The target was an AraC/XylS-type helix-turn-helix domain-containing protein. The site lay across its helices and adjoining loops, and the binder was an antibody Fv.

Target sequence: MPEPLGERFAATREWALRRLGEPLTLEALARHAAVSPRTFSRRFLDDTGYTPMQWVMRARVDSARELLERSRRSVEQIAADVGLGTGANLRLHFQRILGTTPSEYRRTFARGEEP

Starting Fv: VH: EVQLQQSGPELVQPGASVKISCKTSGYNITIYAMHWVKQSHGKSLEWIGGISPMLGKTSYKQSFKDKATLTVDKSSSTAYMELNSLTSEDSAVYYCATGLFEYWGQGTLVTVSA VL: DILLTQSPAILSVSPGERVSFSCRASQSVDDYLHWFQQRINGSPRLLIEYASTLQSGIPSRFSGSGSGTDFTLTINSVESEDIADYYCQQTGTWRITFGSGTKLEIK

Backbone model:
């Protein structure tokens, strides 16, 4: 089991999850948590196993995955909604993390096919 | 700097199993996908499958579903592929690669001989 | 599965010549088509991603074009270090496939 997530930054993580469609910089996260960026990065990594920006990217890709399952929004619209800008950028990070494309993921999910 | 270091060559008998390791550095294997590719001598590249640690899922080319098993050990940052019931047709070089195929391991030669 | 057909199987050219590699997909893969170089005894090396995007560190003499089903990799002035096998790959479906390869020889 990974170490339990630290409660220090739970409020900041919830704050960020509601704002994935907006710019989320290390500085903004640290400011919300009321610590320096260096302290935030170190403690966030200790607590979660991810750097803050890795965590944000993971959260954005996961949000895109849910929208692909639960909506008919285009890949371009989803990219904008989750803060990844363009369909090209969503496709890059989605494939890097999940090993498939957004369009293929939606198609296999809709048909109940095994990827 | 991303590096993928694979385990050394294997000489095995038909019917045996082999487990190939791919140790990563500079690549967060707890988030990012990994792929495995087969290359038989003098032939093209063949995708075996991939693993997404985020989803906890593996995907395989149909012909490899009963041949290969992909796993990840997050604590050692190492991906593994196990090949079972080896035959001479499994003799090949096997590669691990990153999710976008931008970095590849050096390859592991598996030779199956009677 | 999507079949990628590369032609010709062997290209033999003189240093400094322009050479083009062809890859044809059995169905549209949009721009999810990538090119790799593999030198003898080496691992595959990504050259071009998404049909036309040159990877960092790859010489500018390499370029890619095409979309849908017909794709081309071009070396505008071949050098001796370009002796290798070249493969296309599609990632437009979850069952990733590679082309059969084209061997580049230098006269």
């Amino acid at each position: 089991m990974p170490e339990p997530l630290g409660e220090r930054f739970a409020a900041t993580r919830e704050w960020a999850l509601r704002r994935l469609g907006e710019p989320l910089t290390l500085e903004a996260l640290a400011r919300h948590a009321a610590v320096s960026p260096r302290t935030f990065s170190r403690r966030f990594l200790d607590d979660t196993g991810y750097t803050p920006m890795q965590w944000v990217m993971r959260a954005r890709v996961d949000s895109a995955r849910e929208l692909l399952e639960r909506s008919r929004r285009s890949v371009e619209q989803i990219a904008a909604d989750v803060g990844l800008g363009t369909g090209a950028n969503l496709r890059l990070h989605f494939q890097r993390i999940l090993g498939t494309t957004p369009s293929e993921y939606r198609r296999t999910f809709a048909r109940g096919e095994e990827p | 700097e991303v590096q993928l270091q694979q385990s050394g060559p294997e000489l095995v008998q038909p019917g045996a199993s082999v487990k190939i390791s791919c140790k990563t550095s500079g690549y967060n294997i707890t988030i990012y996908a990994m792929h495995w590719v087969k290359q038989s001598h003098g032939k093209s590249l063949e995708w075996i499958g991939g693993i997404s640690p985020m989803l906890g899922k593996t995907s395989y080319k149909q012909s490899f579903k009963d041949k290969a098993t992909l796993t990840v050990d997050k604590s050692s940052s190492t991906a593994y592929m196990e090949l079972n019931s080896l035959t001479s047709e499994d003799s090949a070089v096997y590669y691990c690669a990153t999710g976008l195929f931008e970095y590849w391991g050096q390859g592991t030669l598996v030779t199956v001989s009677a | 599965d999507i079949l990628l057909t590369q032609s010709p199987a062997i290209l033999s050219v003189s240093p400094g010549e322009r050479v083009s590699f062809s890859c044809r997909a059995s169905q549209s893969v949009d721009d999810y088509l990538h090119w790799f170089q593999q030198r003898i005894n080496g691992s595959p090396r990504l050259l071009i991603e998404y049909a036309s995007t040159l990877q960092s560190g790859i010489p500018s003499r390499f370029s890619g074009s095409g979309s849908g089903t017909d794709f081309t990799l071009t070396i505008n002035s071949v050098e001796s270090e370009d002796i290798a096998d070249y493969y296309c790959q599609q990632t437009g479906t979850w069952r990733i496939t590679f082309g059969s390869g084209t061997k580049l020889e230098i006269k």

All structures and outcomes here were computed, and none came from an assay. Numbering is sequential along each chain, not by an antibody scheme. Binder residues carry VH or VL, and unprefixed residues belong to the target.

At the start, VH covered a hydrophobic patch around Ile97 and Leu98, while VH Glu102 and VL Asp31 formed salt bridges with Arg96 and Arg91, respectively. Each variant was compared with the reference, the best design up to that point.

## VH Ala33Gly and VH Lys57Arg

VH Ala33Gly and VH Lys57Arg, placed in the starting design, shifted predicted binding very unfavorably. VH Ala33 had made a backbone-to-backbone hydrogen bond with Arg96, while VH Lys57 had no lasting contact. The variant could not be placed reliably. Glycine may have loosened the bonded backbone, but neither swap was tested alone.

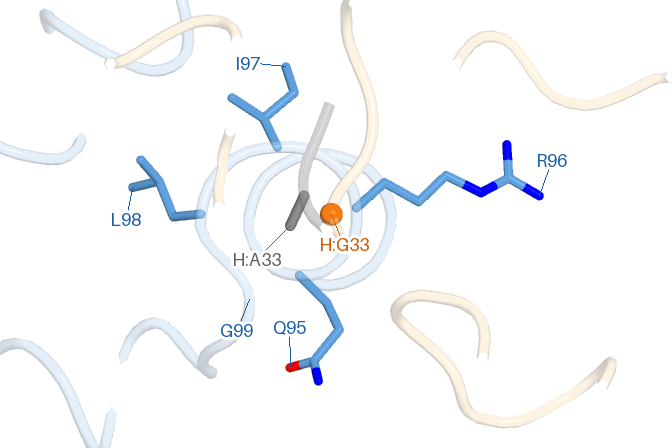
VH Ala33Gly beside Arg96, Ile97 and Leu98, with the old side chain gray, the new one orange and target residues blue. Dashes in these pictures mark polar contacts in a single prediction; only those that persist from model to model count as bonds in the text.

## VH Met54Gln

VH Met54Gln was predicted to be affinity-reducing. The CDR-H2 methionine had rested against Arg58, Asp62, Ile97 and Leu98. Glutamine kept all but Asp62 and added hydrogen bonds to Arg58, which perhaps did not repay the cost of burying a polar amide beside hydrophobic residues.

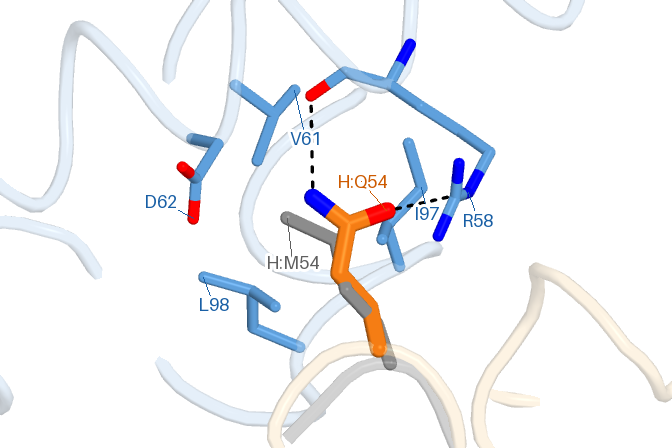
VH Met54Gln among Arg58, Asp62, Ile97 and Leu98.

## VH Ile31Phe and VL Thr93Asn

With VH Ile31Phe and VL Thr93Asn, the complex was expected to be more stable, and this became the reference. The CDR-H1 phenylalanine met Tyr50, Gln54 and Ile97, as isoleucine had. Nearby, VH Asn28 and VH Thr30 gained hydrogen bonds to the Gly49 backbone and Tyr50, respectively, although VH Tyr32 lost Ile97 and VL Trp94 lost Pro115. VL Thr93 had grazed Glu104, and its replacement found no steady partner, so the new contacts lay in CDR-H1.

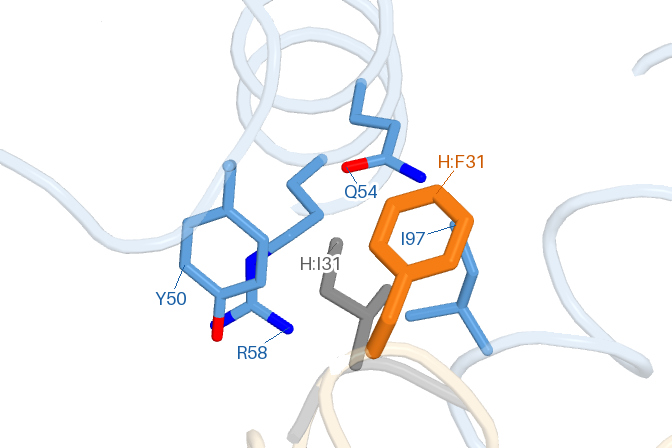
VH Ile31Phe with Tyr50, Gln54, Arg58 and Ile97.

## VH Ser52Thr

The VH Ser52Thr variant was kept as the new reference, with better predicted binding. In the previous reference, this CDR-H2 serine had simply leaned on Leu98. Threonine also hydrogen-bonded to that residue's backbone, and VH Leu55 reached Arg65. The added methyl may have helped orient the hydroxyl.

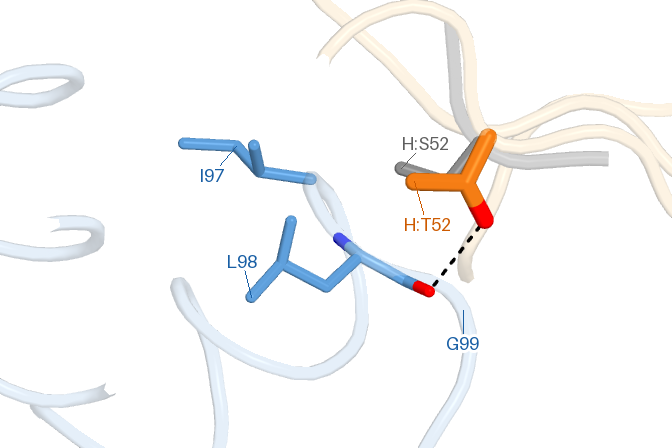
VH Ser52Thr beside Ile97, Leu98 and Gly99.

## VH Leu100Phe and VL Tyr32Gly

For VH Leu100Phe with VL Tyr32Gly, the computed verdict was a large loss. The CDR-H3 leucine had fitted against Leu92, Gln95 and Arg96, and the CDR-L1 tyrosine against Arg91 and Thr101. No dependable structure emerged. Crowding by the new ring, removal of the old one, or both could have been responsible.

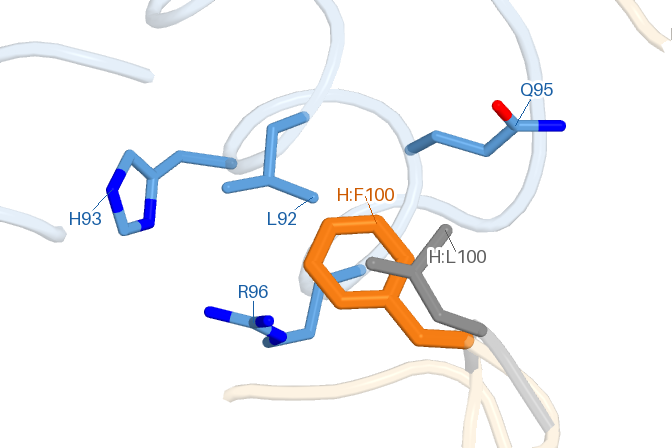
VH Leu100Phe overlaid on the reference pose near Leu92, Gln95 and Arg96.

## VH Asn28Ser

The VH Asn28Ser variant was predicted to bind less tightly than the reference. Serine preserved the CDR-H1 contact with Tyr50 but lost the hydrogen bond to the Gly49 backbone, probably because it was too short to reach.

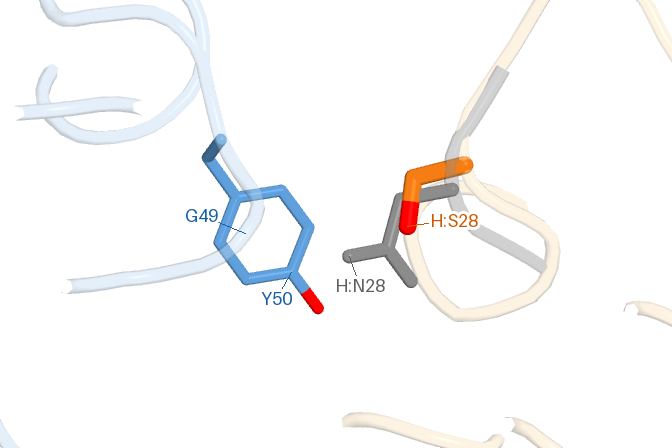
VH Asn28Ser next to Gly49 and Tyr50.

## VH Lys57Leu and VL Thr53Asn

Adding VH Lys57Leu and VL Thr53Asn shifted modelled binding favorably, and both were carried forward. Neither original residue had engaged the target consistently, nor did the new CDR-L2 asparagine. The CDR-H2 leucine settled against Pro115, as did VH Ser59. VL Trp94 gained Thr100, and VL Tyr32 replaced VH Leu100 against Gln95. Nonpolar packing on the proline ring was a plausible cause, though the swaps were not separated.

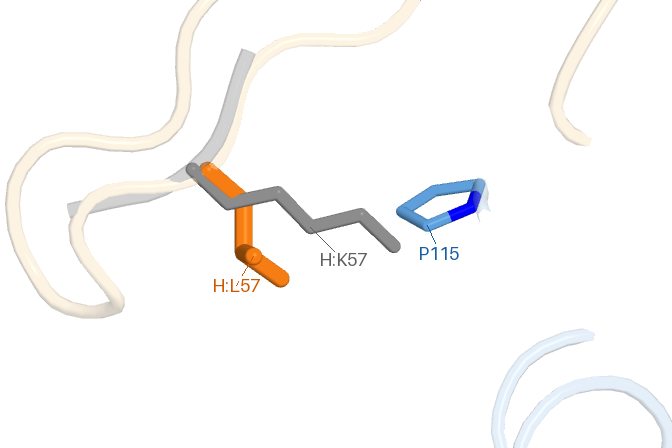
VH Lys57Leu beside Pro115.

## VL Asn93His

VL Asn93His was computed to be strongly affinity-reducing. By this stage the CDR-L3 asparagine lay against Glu104, whereas histidine only brushed Glu104 and Arg107. VL Tyr32 lost Gln95, VL Tyr50 lost Leu92, and VL Thr91 lost its backbone hydrogen bond to Gln95. The bulkier ring may have disturbed the seating of all three VL loops.

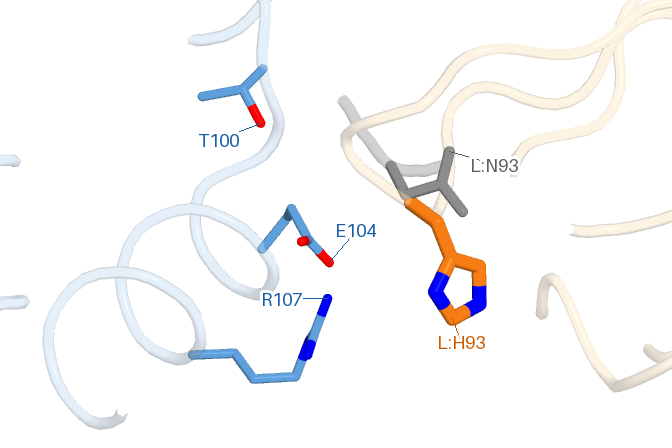
VL Asn93His with Thr100, Glu104 and Arg107.

## VL Tyr32Asp and VL Tyr50Phe

With VL Tyr32Asp and VL Tyr50Phe, the complex was expected to be about as stable as before, so the reference stood. VL Tyr32 had hydrogen-bonded to Arg91 and covered Arg91, Gln95 and Thr101. Aspartate instead made a salt bridge with Arg91 and a hydrogen bond to Gln95. VL Phe50 contacted Leu92 and Gln95 without tyrosine's hydrogen bond to the latter, and VL Thr91 lost its backbone bond. Gains and losses apparently cancelled.

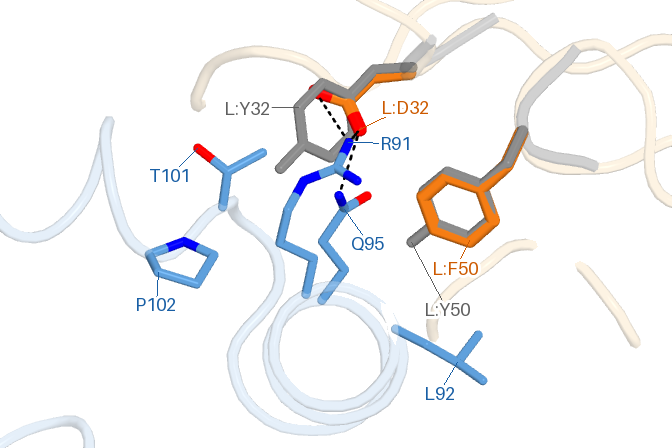
VL Tyr32Asp and VL Tyr50Phe around Arg91, Leu92, Gln95 and Thr101.

## VH Ala33Asn and VH Gly99Ser

The variant carrying VH Ala33Asn and VH Gly99Ser was dropped, with far worse predicted binding. The VH Ala33 backbone had bonded to those of Arg96 and Ile97, while VH Gly99 skimmed Gln95 and Arg96. The variant's placement was uncertain, but larger residues may not have fitted so close to the target.

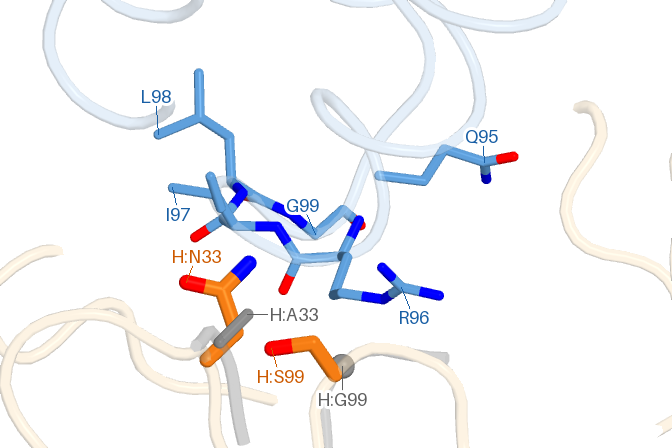
VH Ala33Asn and VH Gly99Ser overlaid on the reference pose near Gln95, Arg96 and Ile97.

## VL Gly92Lys

For VL Gly92Lys, the computed verdict was neutral, and the swap was not retained. Both residues made only glancing contact with Thr101 and Glu104 from CDR-L3. Lysine formed no salt bridge despite the nearby carboxylate.

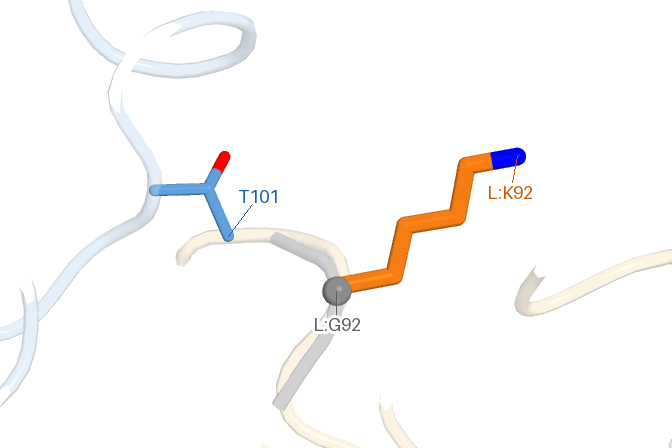
VL Gly92Lys near Thr101.

## VH Phe31Ile

The VH Phe31Ile reversion was expected to bind less tightly than the reference. Isoleucine retained Tyr50, Gln54 and Ile97 but not Arg58, which the ring now reached. Hydrogen bonds from VH Thr30 to Tyr50 and VH Ala33 to Ile97 also disappeared, despite some new packing elsewhere. This isolated a benefit of phenylalanine, which may have braced CDR-H1.

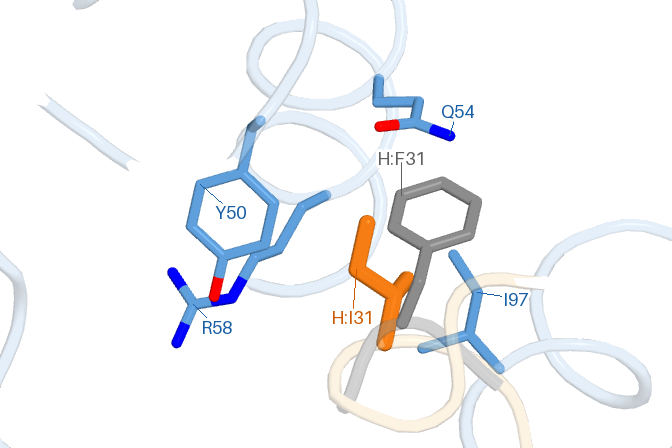
VH Phe31Ile with Tyr50, Gln54, Arg58 and Ile97.

## VH Thr52Leu

VH Thr52Leu, placed in the reference, shifted predicted binding sharply for the worse. Threonine had both touched Leu98 and bonded to its backbone. Leucine gave no trustworthy pose, possibly because it added bulk in a tight spot while removing the hydroxyl that serine and threonine shared.

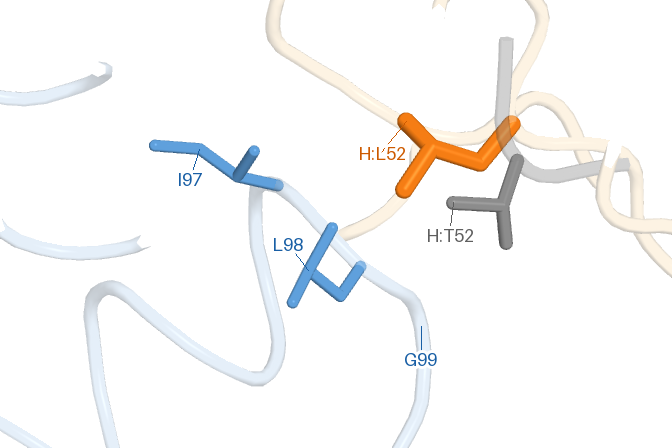
VH Thr52Leu overlaid on the reference pose beside Ile97, Leu98 and Gly99.

## VH Asn28Leu

VH Asn28Leu was modelled as affinity-reducing. Leucine stayed against Tyr50 but could not bond to Gly49, and VH Thr30 lost its bond to Tyr50. Together with the serine result, this suggested that both reach and a polar group mattered.

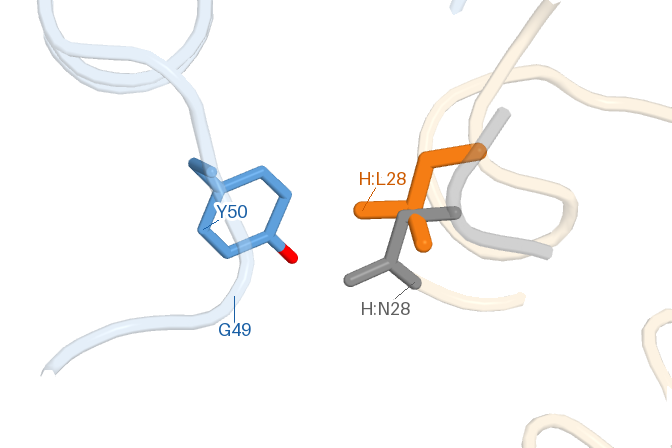
VH Asn28Leu next to Gly49 and Tyr50.

## VH Glu102Pro

With VH Glu102Pro, the complex was expected to be far less stable. The swap removed the CDR-H3 carboxylate that paired with Arg96, and no reliable arrangement was found. Proline could also have distorted the loop, so charge may not have been the whole cause.

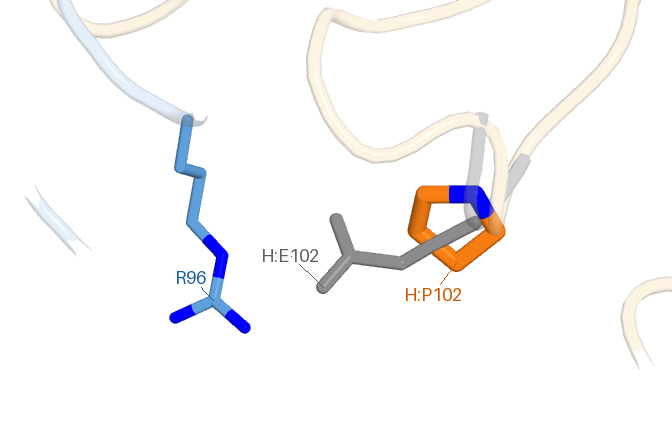
VH Glu102Pro overlaid on the reference pose near Arg96.

## VH Leu100Ile and VL Thr91Glu

The variant with VH Leu100Ile and VL Thr91Glu was discarded, with much weaker predicted binding. VH Leu100 had contacted Leu92 and Arg96, and VL Thr91 had hydrogen-bonded to Gln95 through backbone and side chain. The new contacts could not be established. Isoleucine's different branching or a long, charged glutamate might have spoiled the fit.

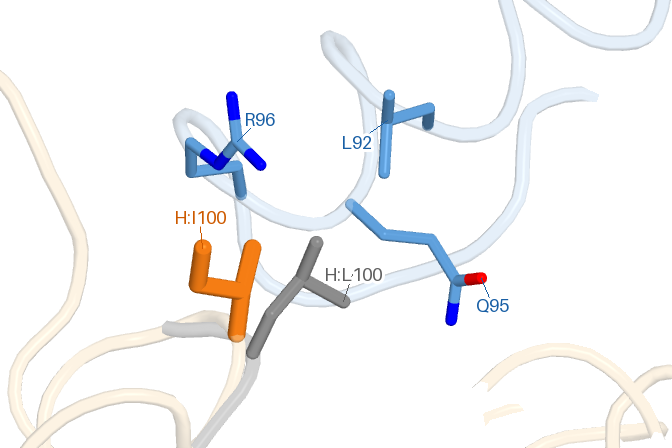
VH Leu100Ile overlaid on the reference pose near Leu92, Gln95 and Arg96.

## The resulting design and the target's preferences

The best design carried VH Ile31Phe, VH Ser52Thr, VH Lys57Leu, VL Thr53Asn and VL Thr93Asn. Its interface was confidently modelled, and its predicted binding was far better than at the start.

Final Fv: VH: EVQLQQSGPELVQPGASVKISCKTSGYNITFYAMHWVKQSHGKSLEWIGGITPMLGLTSYKQSFKDKATLTVDKSSSTAYMELNSLTSEDSAVYYCATGLFEYWGQGTLVTVSA VL: DILLTQSPAILSVSPGERVSFSCRASQSVDDYLHWFQQRINGSPRLLIEYASNLQSGIPSRFSGSGSGTDFTLTINSVESEDIADYYCQQTGNWRITFGSGTKLEIK

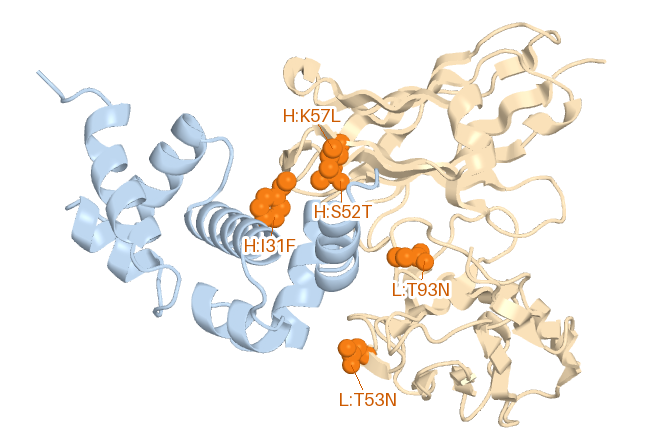
The final complex, with the target pale blue, the binder pale orange and side chains changed from the start as orange spheres.

The predictions favored a close VH fit around Arg96, Ile97 and Leu98: aromatic VH Phe31, small hydroxyl-bearing VH Thr52, nonpolar VH Met54 and acidic VH Glu102, with the VH Asn28 amide reaching Gly49. Paired swaps gave less direct support for small VH Ala33 and VH Gly99, for VH Leu100, and for VH Leu57 against Pro115.

In VL, they favored hydrogen bonding to Gln95, as from VL Thr91, and a partner for Arg91. VL Tyr32 supplied one, as did VL Asp32 alongside VL Phe50. Added charge at VL position 92 brought no gain. The clearest changes to avoid were leucine at VH position 52, histidine at VL position 93 and proline at VH position 102, along with the paired swaps that altered VH Ala33 or VH Leu100.